# Editing a nanobody against a DUF4279 protein

The target was a DUF4279 domain-containing protein from Bacillota, possibly one domain of a longer chain.

Target sequence: MDNTNVLVDFRIIGDNYNIQEITDILLIKPSRYWKSGDDILQTGRKYDCTEWIFSTGYEETLDISTQIKKIKSIFLEKSNQLVSLREKYNLKYCIEIVIKIENNAVPAIYLDSEIINFAAIIGATFDFDTYINF

Starting nanobody: QVQLVESGGGLVQPGGSLRLSCAASRSSFSLLDFGWYRQAPGKERESVASHERKGKTYYADSVKGRFTISRDNAKNTVYLQMNSLKPEDTAVYYCTTHDYFSQEVSWGQGTQVTVSS

Predicted complex (target, then binder):
Amino acid sequence: MDNTNVLVDFRIIGDNYNIQEITDILLIKPSRYWKSGDDILQTGRKYDCTEWIFSTGYEETLDISTQIKKIKSIFLEKSNQLVSLREKYNLKYCIEIVIKIENNAVPAIYLDSEIINFAAIIGATFDFDTYINF
Amino acid sequence: QVQLVESGGGLVQPGGSLRLSCAASRSSFSLLDFGWYRQAPGKERESVASHERKGKTYYADSVKGRFTISRDNAKNTVYLQMNSLKPEDTAVYYCTTHDYFSQEVSWGQGTQVTVSS
């Protein structure tokens, strides 16, 4: 039987920007990426934007903070680079929190002041994607 | 991996209707992108319709207006309603999934649809 698990993605979203430059400046290898015009798997559609994505992968937890901590440890020190890249390419940043709820076990949802301030500095949004399995 | 079981195929006359079902065996159904593909003998497999996790749908031009994809998250099932069937729709129809976050892909074993008078 599966248990509630949480994944956090840091998404860098924009038009036709240079994926390799992002990787080179941040010194962080993306978990996945696509370019505008690439095929969206299994759908017959194409992406209409470019994204660079770092993912924590799924982890069983009842506290989203355990996954957000991984994002903080990697990206907090990159604030200046992220601000510069945003201005250069007119990027949007998104911290996407994916919650797969099993057995009605809803995790604690807590954002500390450190991640909130980081998101504000770089202009990132939070996006909560909650999926309930019955 | 998600296990997928298609059903609802069969023999039907031109102008008839069929509803295909694809039941998923495991959790996290609502986060998956689903697609229906088909393959006629001697042809390449082609996309027919898809239903993304956030609700966007796609239809191939050849079926637009005749086919409707839908999902029922409570039943872990995706459907393909096929109306106004033509002999050209004859193929093995495959259900497939894509997990946007893990990038995992799964395929069903297929169900035969035959449209003939």

The target's site combined a strand surface, including Leu7, Val98, Lys100, Asp129 and Tyr131 to Asn133, with a loop running from Ile40 to Tyr47. All structures and outcomes here were computed from modelled interfaces, and none was measured.

Numbering was sequential along each chain, without an antibody scheme. Below, residues belong to the nanobody unless marked as the target's. Each trial was compared with the parent, the best design so far, and only improvements were carried forward.

## Trial 1

Serine 27 to arginine with aspartate 33 to glutamate had a likely neutral binding outlook. In CDR1, Arg27 traded a hydrogen bond to target Asp2 for a salt bridge with target Glu102. Glu33 reached target Arg45 for another bridge, but Ser50 lost target Thr43, perhaps offsetting the gains.

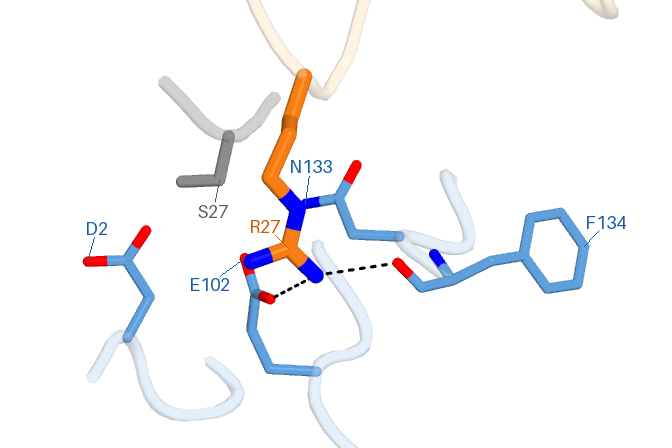
Serine 27 to arginine near target Asp2 and Glu102, with the old side chain gray, the new one orange and target residues blue. Throughout, dashed lines are the polar contacts of just the one model drawn; a bond that most other predictions lack is treated as absent in the text.

## Trial 2

With arginine 26 to tyrosine and glutamate 52 to asparagine applied, predicted binding was greatly reduced. No reliable pose emerged. Arg26 had made no steady contact, whereas Glu52 in CDR2 had paired with target Arg45. Losing that charge was a plausible cause, though neither edit was tested alone.

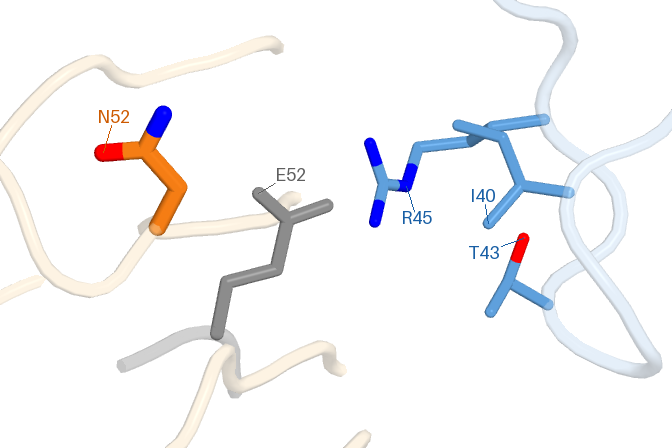
Glutamate 52 to asparagine near target Thr43 and Arg45.

## Trial 3

The variant with serine 27 to aspartate, leucine 31 to threonine and tyrosine 100 to phenylalanine seemed no different as a modelled binder. Asp27 sat near the like charge of target Glu102, while Thr31 kept leucine's packing against target Lys100 and Tyr131. In CDR3, Phe100 stayed against target Trp34, adding contact with target Arg11 and a backbone hydrogen bond to target Arg32.

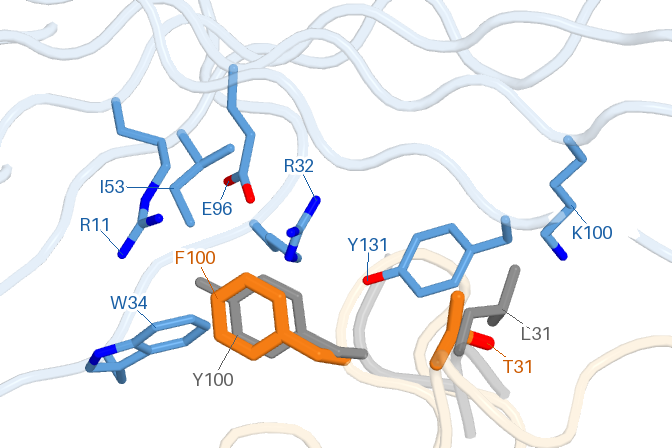
Tyrosine 100 to phenylalanine and leucine 31 to threonine, with target Arg11, Trp34, Lys100 and Tyr131.

## Trial 4

Arginine 53 to methionine with threonine 96 to glutamine fell far below the parent in predicted binding. The complex could not be placed confidently. Arg53 had bridged target Glu96 and Asp129 and hydrogen-bonded to target Tyr131, a role methionine could not fill. Thr96 had bonded to target Gln42, so either edit might have mattered.

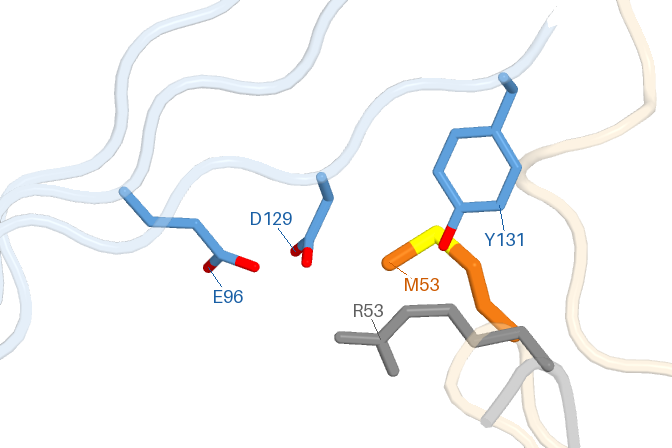
Arginine 53 to methionine near target Glu96, Asp129 and Tyr131.

## Trial 5

For glutamate 52 to threonine with phenylalanine 101 to leucine, the binding outlook was likely very negative. The pose became uncertain. The edits removed both the charge facing target Arg45 and the aromatic ring resting on the hydrophobic target residues Leu7 and Val98.

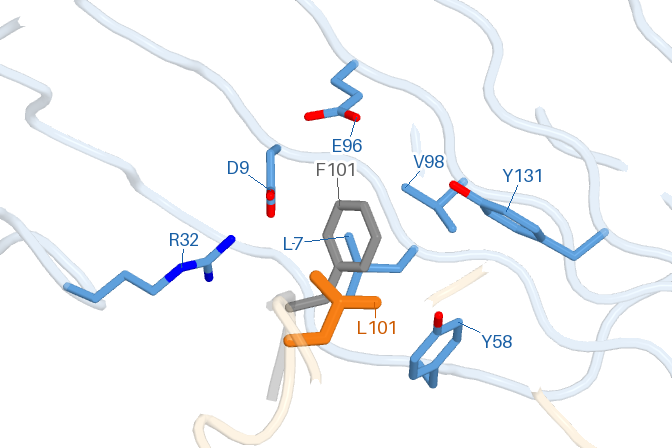
Phenylalanine 101 to leucine near target Leu7 and Val98.

## Trial 6

With leucine 31 to phenylalanine and tyrosine 58 to arginine, predicted binding was maintained. Phe31 still lay against target Lys100 and Tyr131. Arg58 exchanged packing on target Gly44 and Arg45 for a salt bridge to target Asp48, but brought its positive charge near that arginine. The pose shifted, with Ser50 losing target Thr43 and framework Tyr37 gaining it.

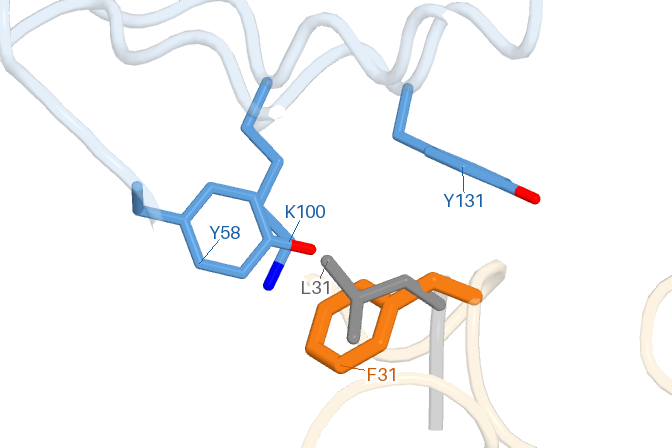
Leucine 31 to phenylalanine beside target Lys100 and Tyr131.

## Trial 7

The serine 27 to isoleucine, threonine 96 to serine variant was modelled as about equal to the parent. Ile27 gave up the bond to target Asp2 and leaned on target Asn133. Ser96 lost threonine's hold on target Gln42, suggesting that this contact was dispensable here.

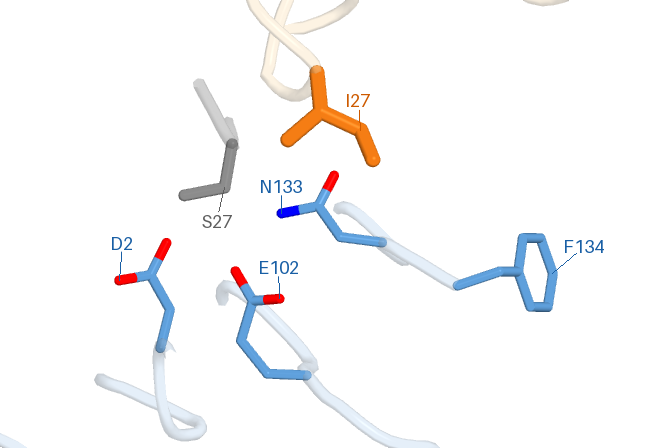
Serine 27 to isoleucine near target Asp2 and Asn133.

## Trial 8

Serine 28 to glutamate with leucine 31 to valine outperformed the parent in predicted binding. Glu28 turned a hydrogen bond with target Lys100 into a salt bridge, although it lost a backbone bond to target Asn133 and approached acidic target Asp2. The smaller Val31 kept leucine's partners. Ser30 gained a bond to target Asn133, and Arg53 settled against target Tyr131 while losing target Glu96. CDR1 may have seated better overall. Both edits were carried forward.

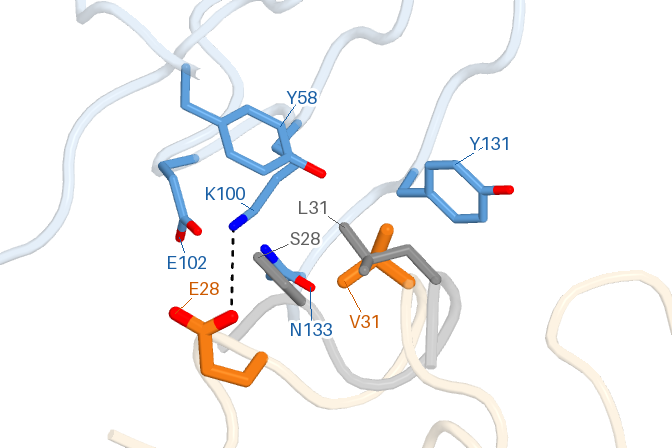
Serine 28 to glutamate and leucine 31 to valine, with target Lys100, Tyr131 and Asn133.

## Trial 9

Serine 30 to threonine with histidine 98 to valine had a likely positive binding outlook. Thr30 kept serine's contacts with target Tyr131 and Asn133, and added backbone-mediated hydrogen bonds with target Ile132 and Asn133. Its branched side chain may have steadied CDR1 along this strand. Val98 lost histidine's contacts with target Leu41 but stayed against target Gln42, while Asp99 gained target Tyr58. This variant became the parent.

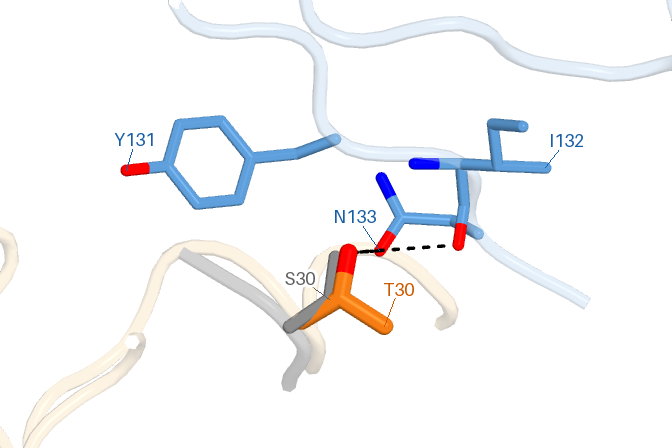
Serine 30 to threonine beside target Tyr131, Ile132 and Asn133.

## Trial 10

With arginine 26 to tyrosine, phenylalanine 29 to tyrosine and threonine 97 to serine, predicted binding dropped sharply. No dependable pose remained. Arg26 and Thr97 had made little or no contact, and Phe29 had bonded to target Asn133 only through backbone. The contacts did not explain the loss.

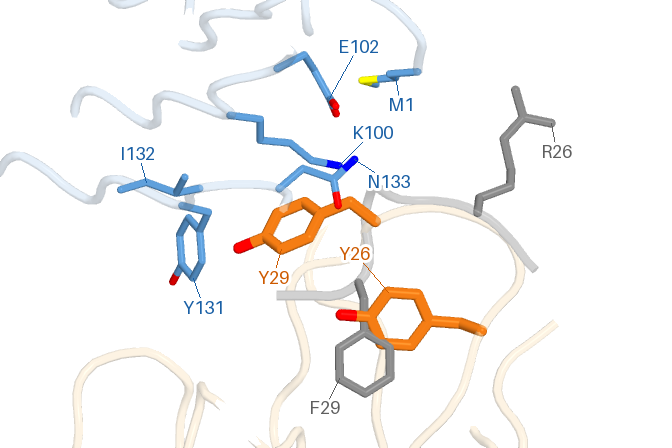
Phenylalanine 29 to tyrosine and arginine 26 to tyrosine, near target Lys100, Glu102 and Asn133.

## Trial 11

The phenylalanine 29 to serine, threonine 96 to serine variant appeared a far weaker binder in the model. Its placement was unresolved. Ser96 had been tolerated in trial 7, on an earlier parent, which pointed toward position 29. Phenylalanine there may have supported the loop shape that presented the backbone to target Asn133.

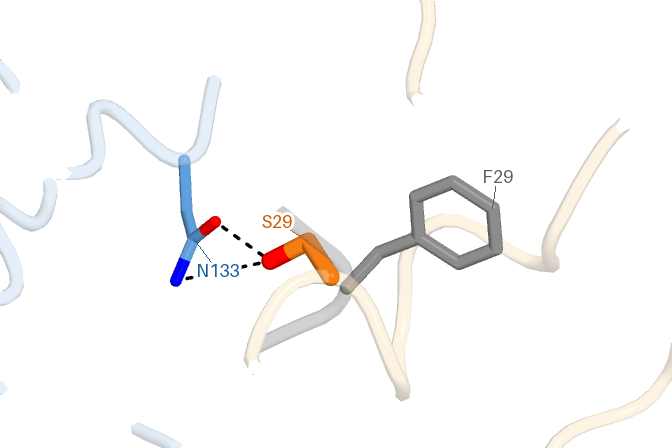
Phenylalanine 29 to serine near target Asn133.

## Trial 12

Glutamate 28 to serine, tyrosine 100 to glutamine and serine 102 to threonine together far surpassed the parent in predicted binding. Restored Ser28 hydrogen-bonded to target Lys100, giving up the salt bridge and a bond to target Met1 but removing a negative charge near target Glu102. Gln100 left target Trp34 and bonded to the backbone of target Leu41, which Gln103 now also touched. Thr102 kept serine's packing on target Tyr58. Less repulsion and a better grip on the loop might both have helped. All three edits were kept.

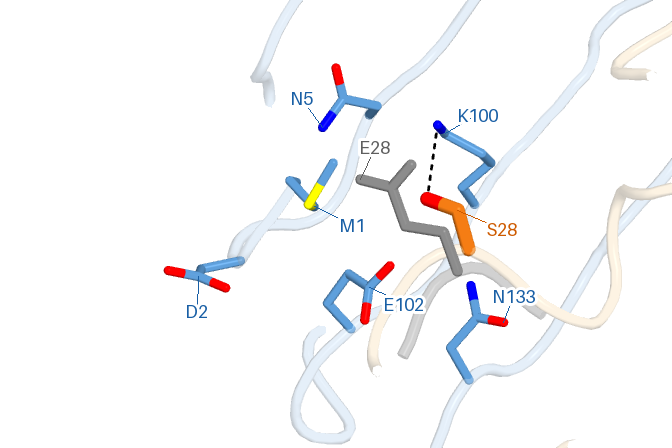
Glutamate 28 to serine near target Lys100 and Glu102.

## Trial 13

For valine 31 to phenylalanine with valine 98 to leucine, the binding outlook was likely very negative. Both larger residues kept their partners: target Lys100 and Tyr131 for Phe31, target Leu41 and Gln42 for Leu98. However, Phe29 and Thr30 lost their backbone bonds to target Asn133. Phe31 had been tolerated in trial 6, so bulk may have mattered only once CDR1 lay closely along the strand.

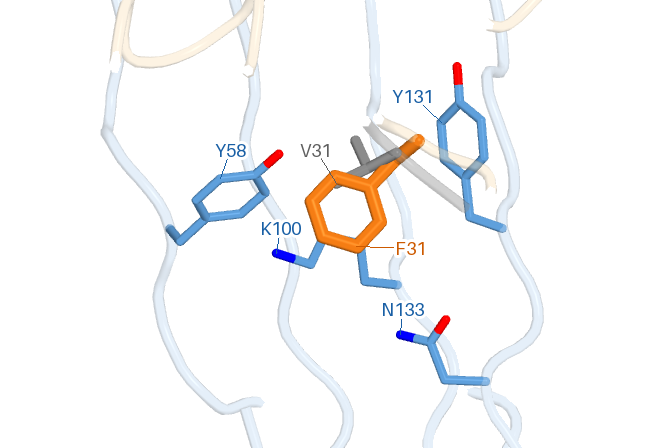
Valine 31 to phenylalanine near target Lys100, Tyr131 and Asn133.

## Trial 14

With arginine 53 to glycine and phenylalanine 101 to tyrosine, predicted binding was greatly reduced. The model gave no trustworthy pose. Glycine removed the side chain that had bonded to and rested on target Tyr131. Tyrosine added a hydroxyl where phenylalanine had nestled against target Leu7, Glu96 and Val98. Either could have been responsible.

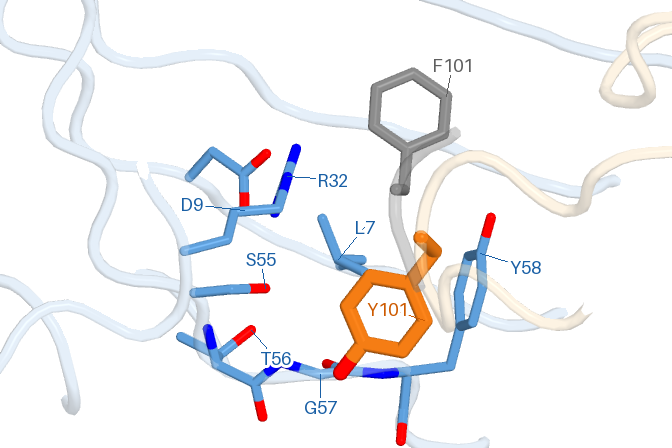
Phenylalanine 101 to tyrosine, laid onto the parent's pose, near target Leu7, Asp9 and Arg32.

## Trial 15

The variant with valine 31 to leucine, arginine 53 to histidine and glutamine 100 to glutamate was modelled as a much weaker binder. Leu31 and His53 kept their predecessors' contacts, and Glu100 swapped the target Leu41 backbone for a salt bridge with target Arg11. As in trial 13, a larger residue 31 coincided with Phe29 and Thr30 losing their backbone bonds to target Asn133.

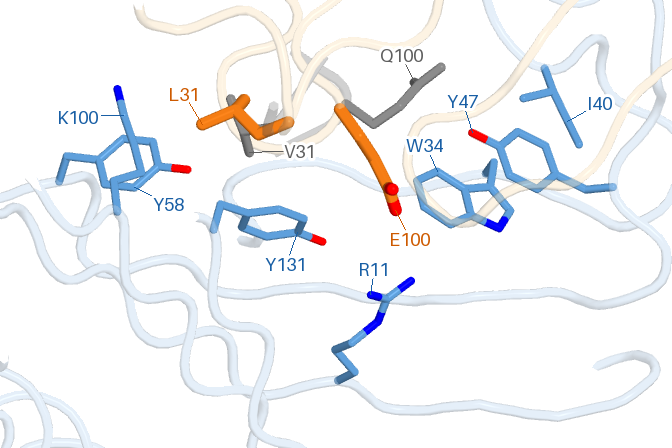
Glutamine 100 to glutamate and valine 31 to leucine, with target Arg11, Lys100 and Tyr131.

## Trial 16

Glutamate 52 to aspartate, glutamine 100 to proline and valine 105 to aspartate together underperformed the parent in predicted binding. The shorter Asp52 still bridged target Arg45 but no longer touched target Thr43. Pro100 lost the bond to target Leu41, and Asp105 replaced packing on target Gln42 with a hydrogen bond. The hold on this loop may have loosened.

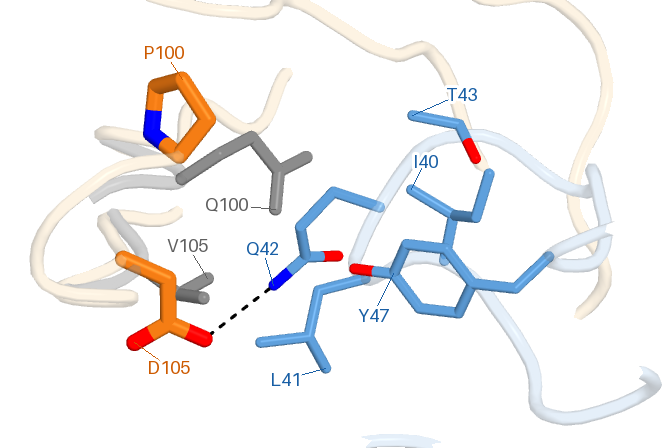
Glutamine 100 to proline and valine 105 to aspartate, beside target Leu41, Gln42 and Thr43.

## Trial 17

Threonine 30 to serine, glutamine 100 to proline and glutamine 103 to glycine had a likely very negative binding outlook. Ser30 only grazed target Tyr131 and Ile132, and both it and Phe29 lost their bonds to target Asn133. Pro100 traded target Leu41 for a backbone bond to target Arg32, while Gly103 scarcely reached either. Both strand and loop contacts had thinned.

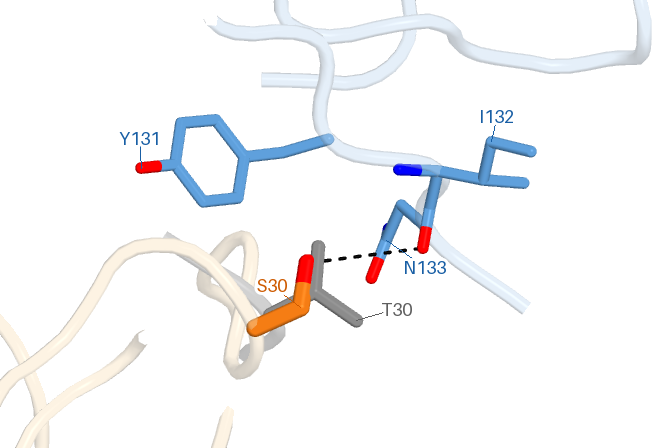
Threonine 30 to serine beside target Tyr131, Ile132 and Asn133.

## Trial 18

With serine 27 to valine, serine 50 to histidine and phenylalanine 101 to glutamine, predicted binding fell steeply. No convincing pose was found. Ser27 had no steady partner in this parent. Bulky His50 may not have fitted where serine bonded to the backbone of target Thr43, and polar Gln101 probably suited target Leu7 and Val98 poorly.

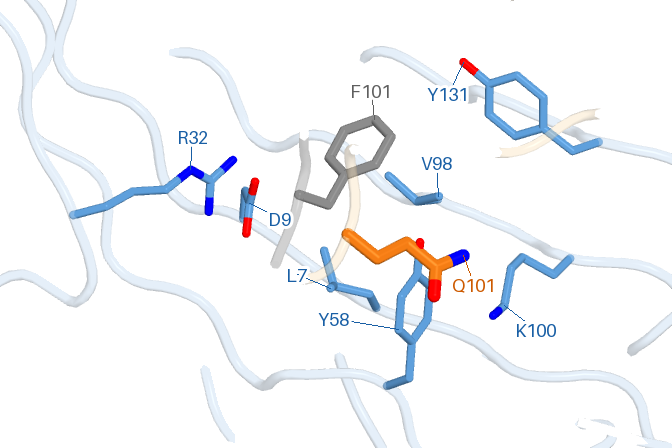
Phenylalanine 101 to glutamine, laid onto the parent's pose, near target Leu7 and Val98.

## The final design

The best design came from trial 12, with a confidently modelled interface and far better predicted binding than the start. It differed from the start by Thr30, Val31, Val98, Gln100 and Thr102.

Final sequence: QVQLVESGGGLVQPGGSLRLSCAASRSSFTVLDFGWYRQAPGKERESVASHERKGKTYYADSVKGRFTISRDNAKNTVYLQMNSLKPEDTAVYYCTTVDQFTQEVSWGQGTQVTVSS

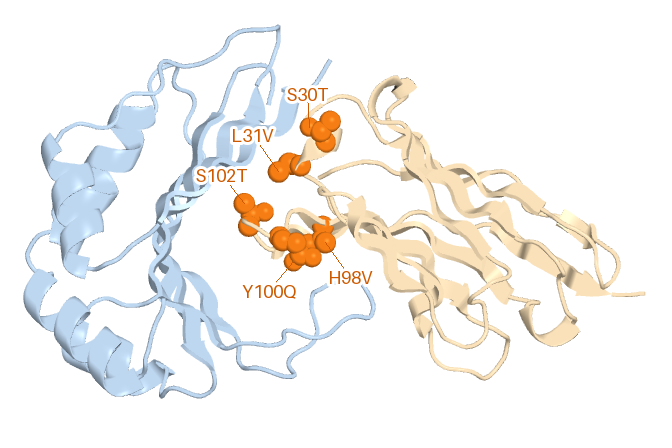
The final complex, with the target pale blue, the nanobody pale orange and side chains that differ from the start as orange spheres.

## What this target wants

Because edits always came in groups, these preferences are inferences. The predictions favored a CDR1 lying closely along target Tyr131 to Asn133, with phenylalanine at 29, threonine at 30 and compact valine at 31. Neutral serine at 28 could bond to target Lys100 without repelling nearby acids, and position 27 was permissive on the starting design.

In CDR2, they favored small Ser50 against target Thr43, an acid at 52 facing target Arg45, and Arg53 against target Tyr131, with Lys54 pairing with target Asp129. In CDR3, they favored Phe101 on target Leu7 and Val98, with the binder's Val98, Gln100, Gln103 and Val105 gripping target Leu41 and Gln42, and Asp99 and Thr102 meeting target Tyr58.

The predictions argued against replacing Phe29, Arg53 or Phe101, neutralizing position 52, or enlarging position 31 once CDR1 was seated. New salt bridges were no dependable gain, whereas backbone hydrogen bonds to target Asn133 and Leu41 accompanied the strongest predicted binding.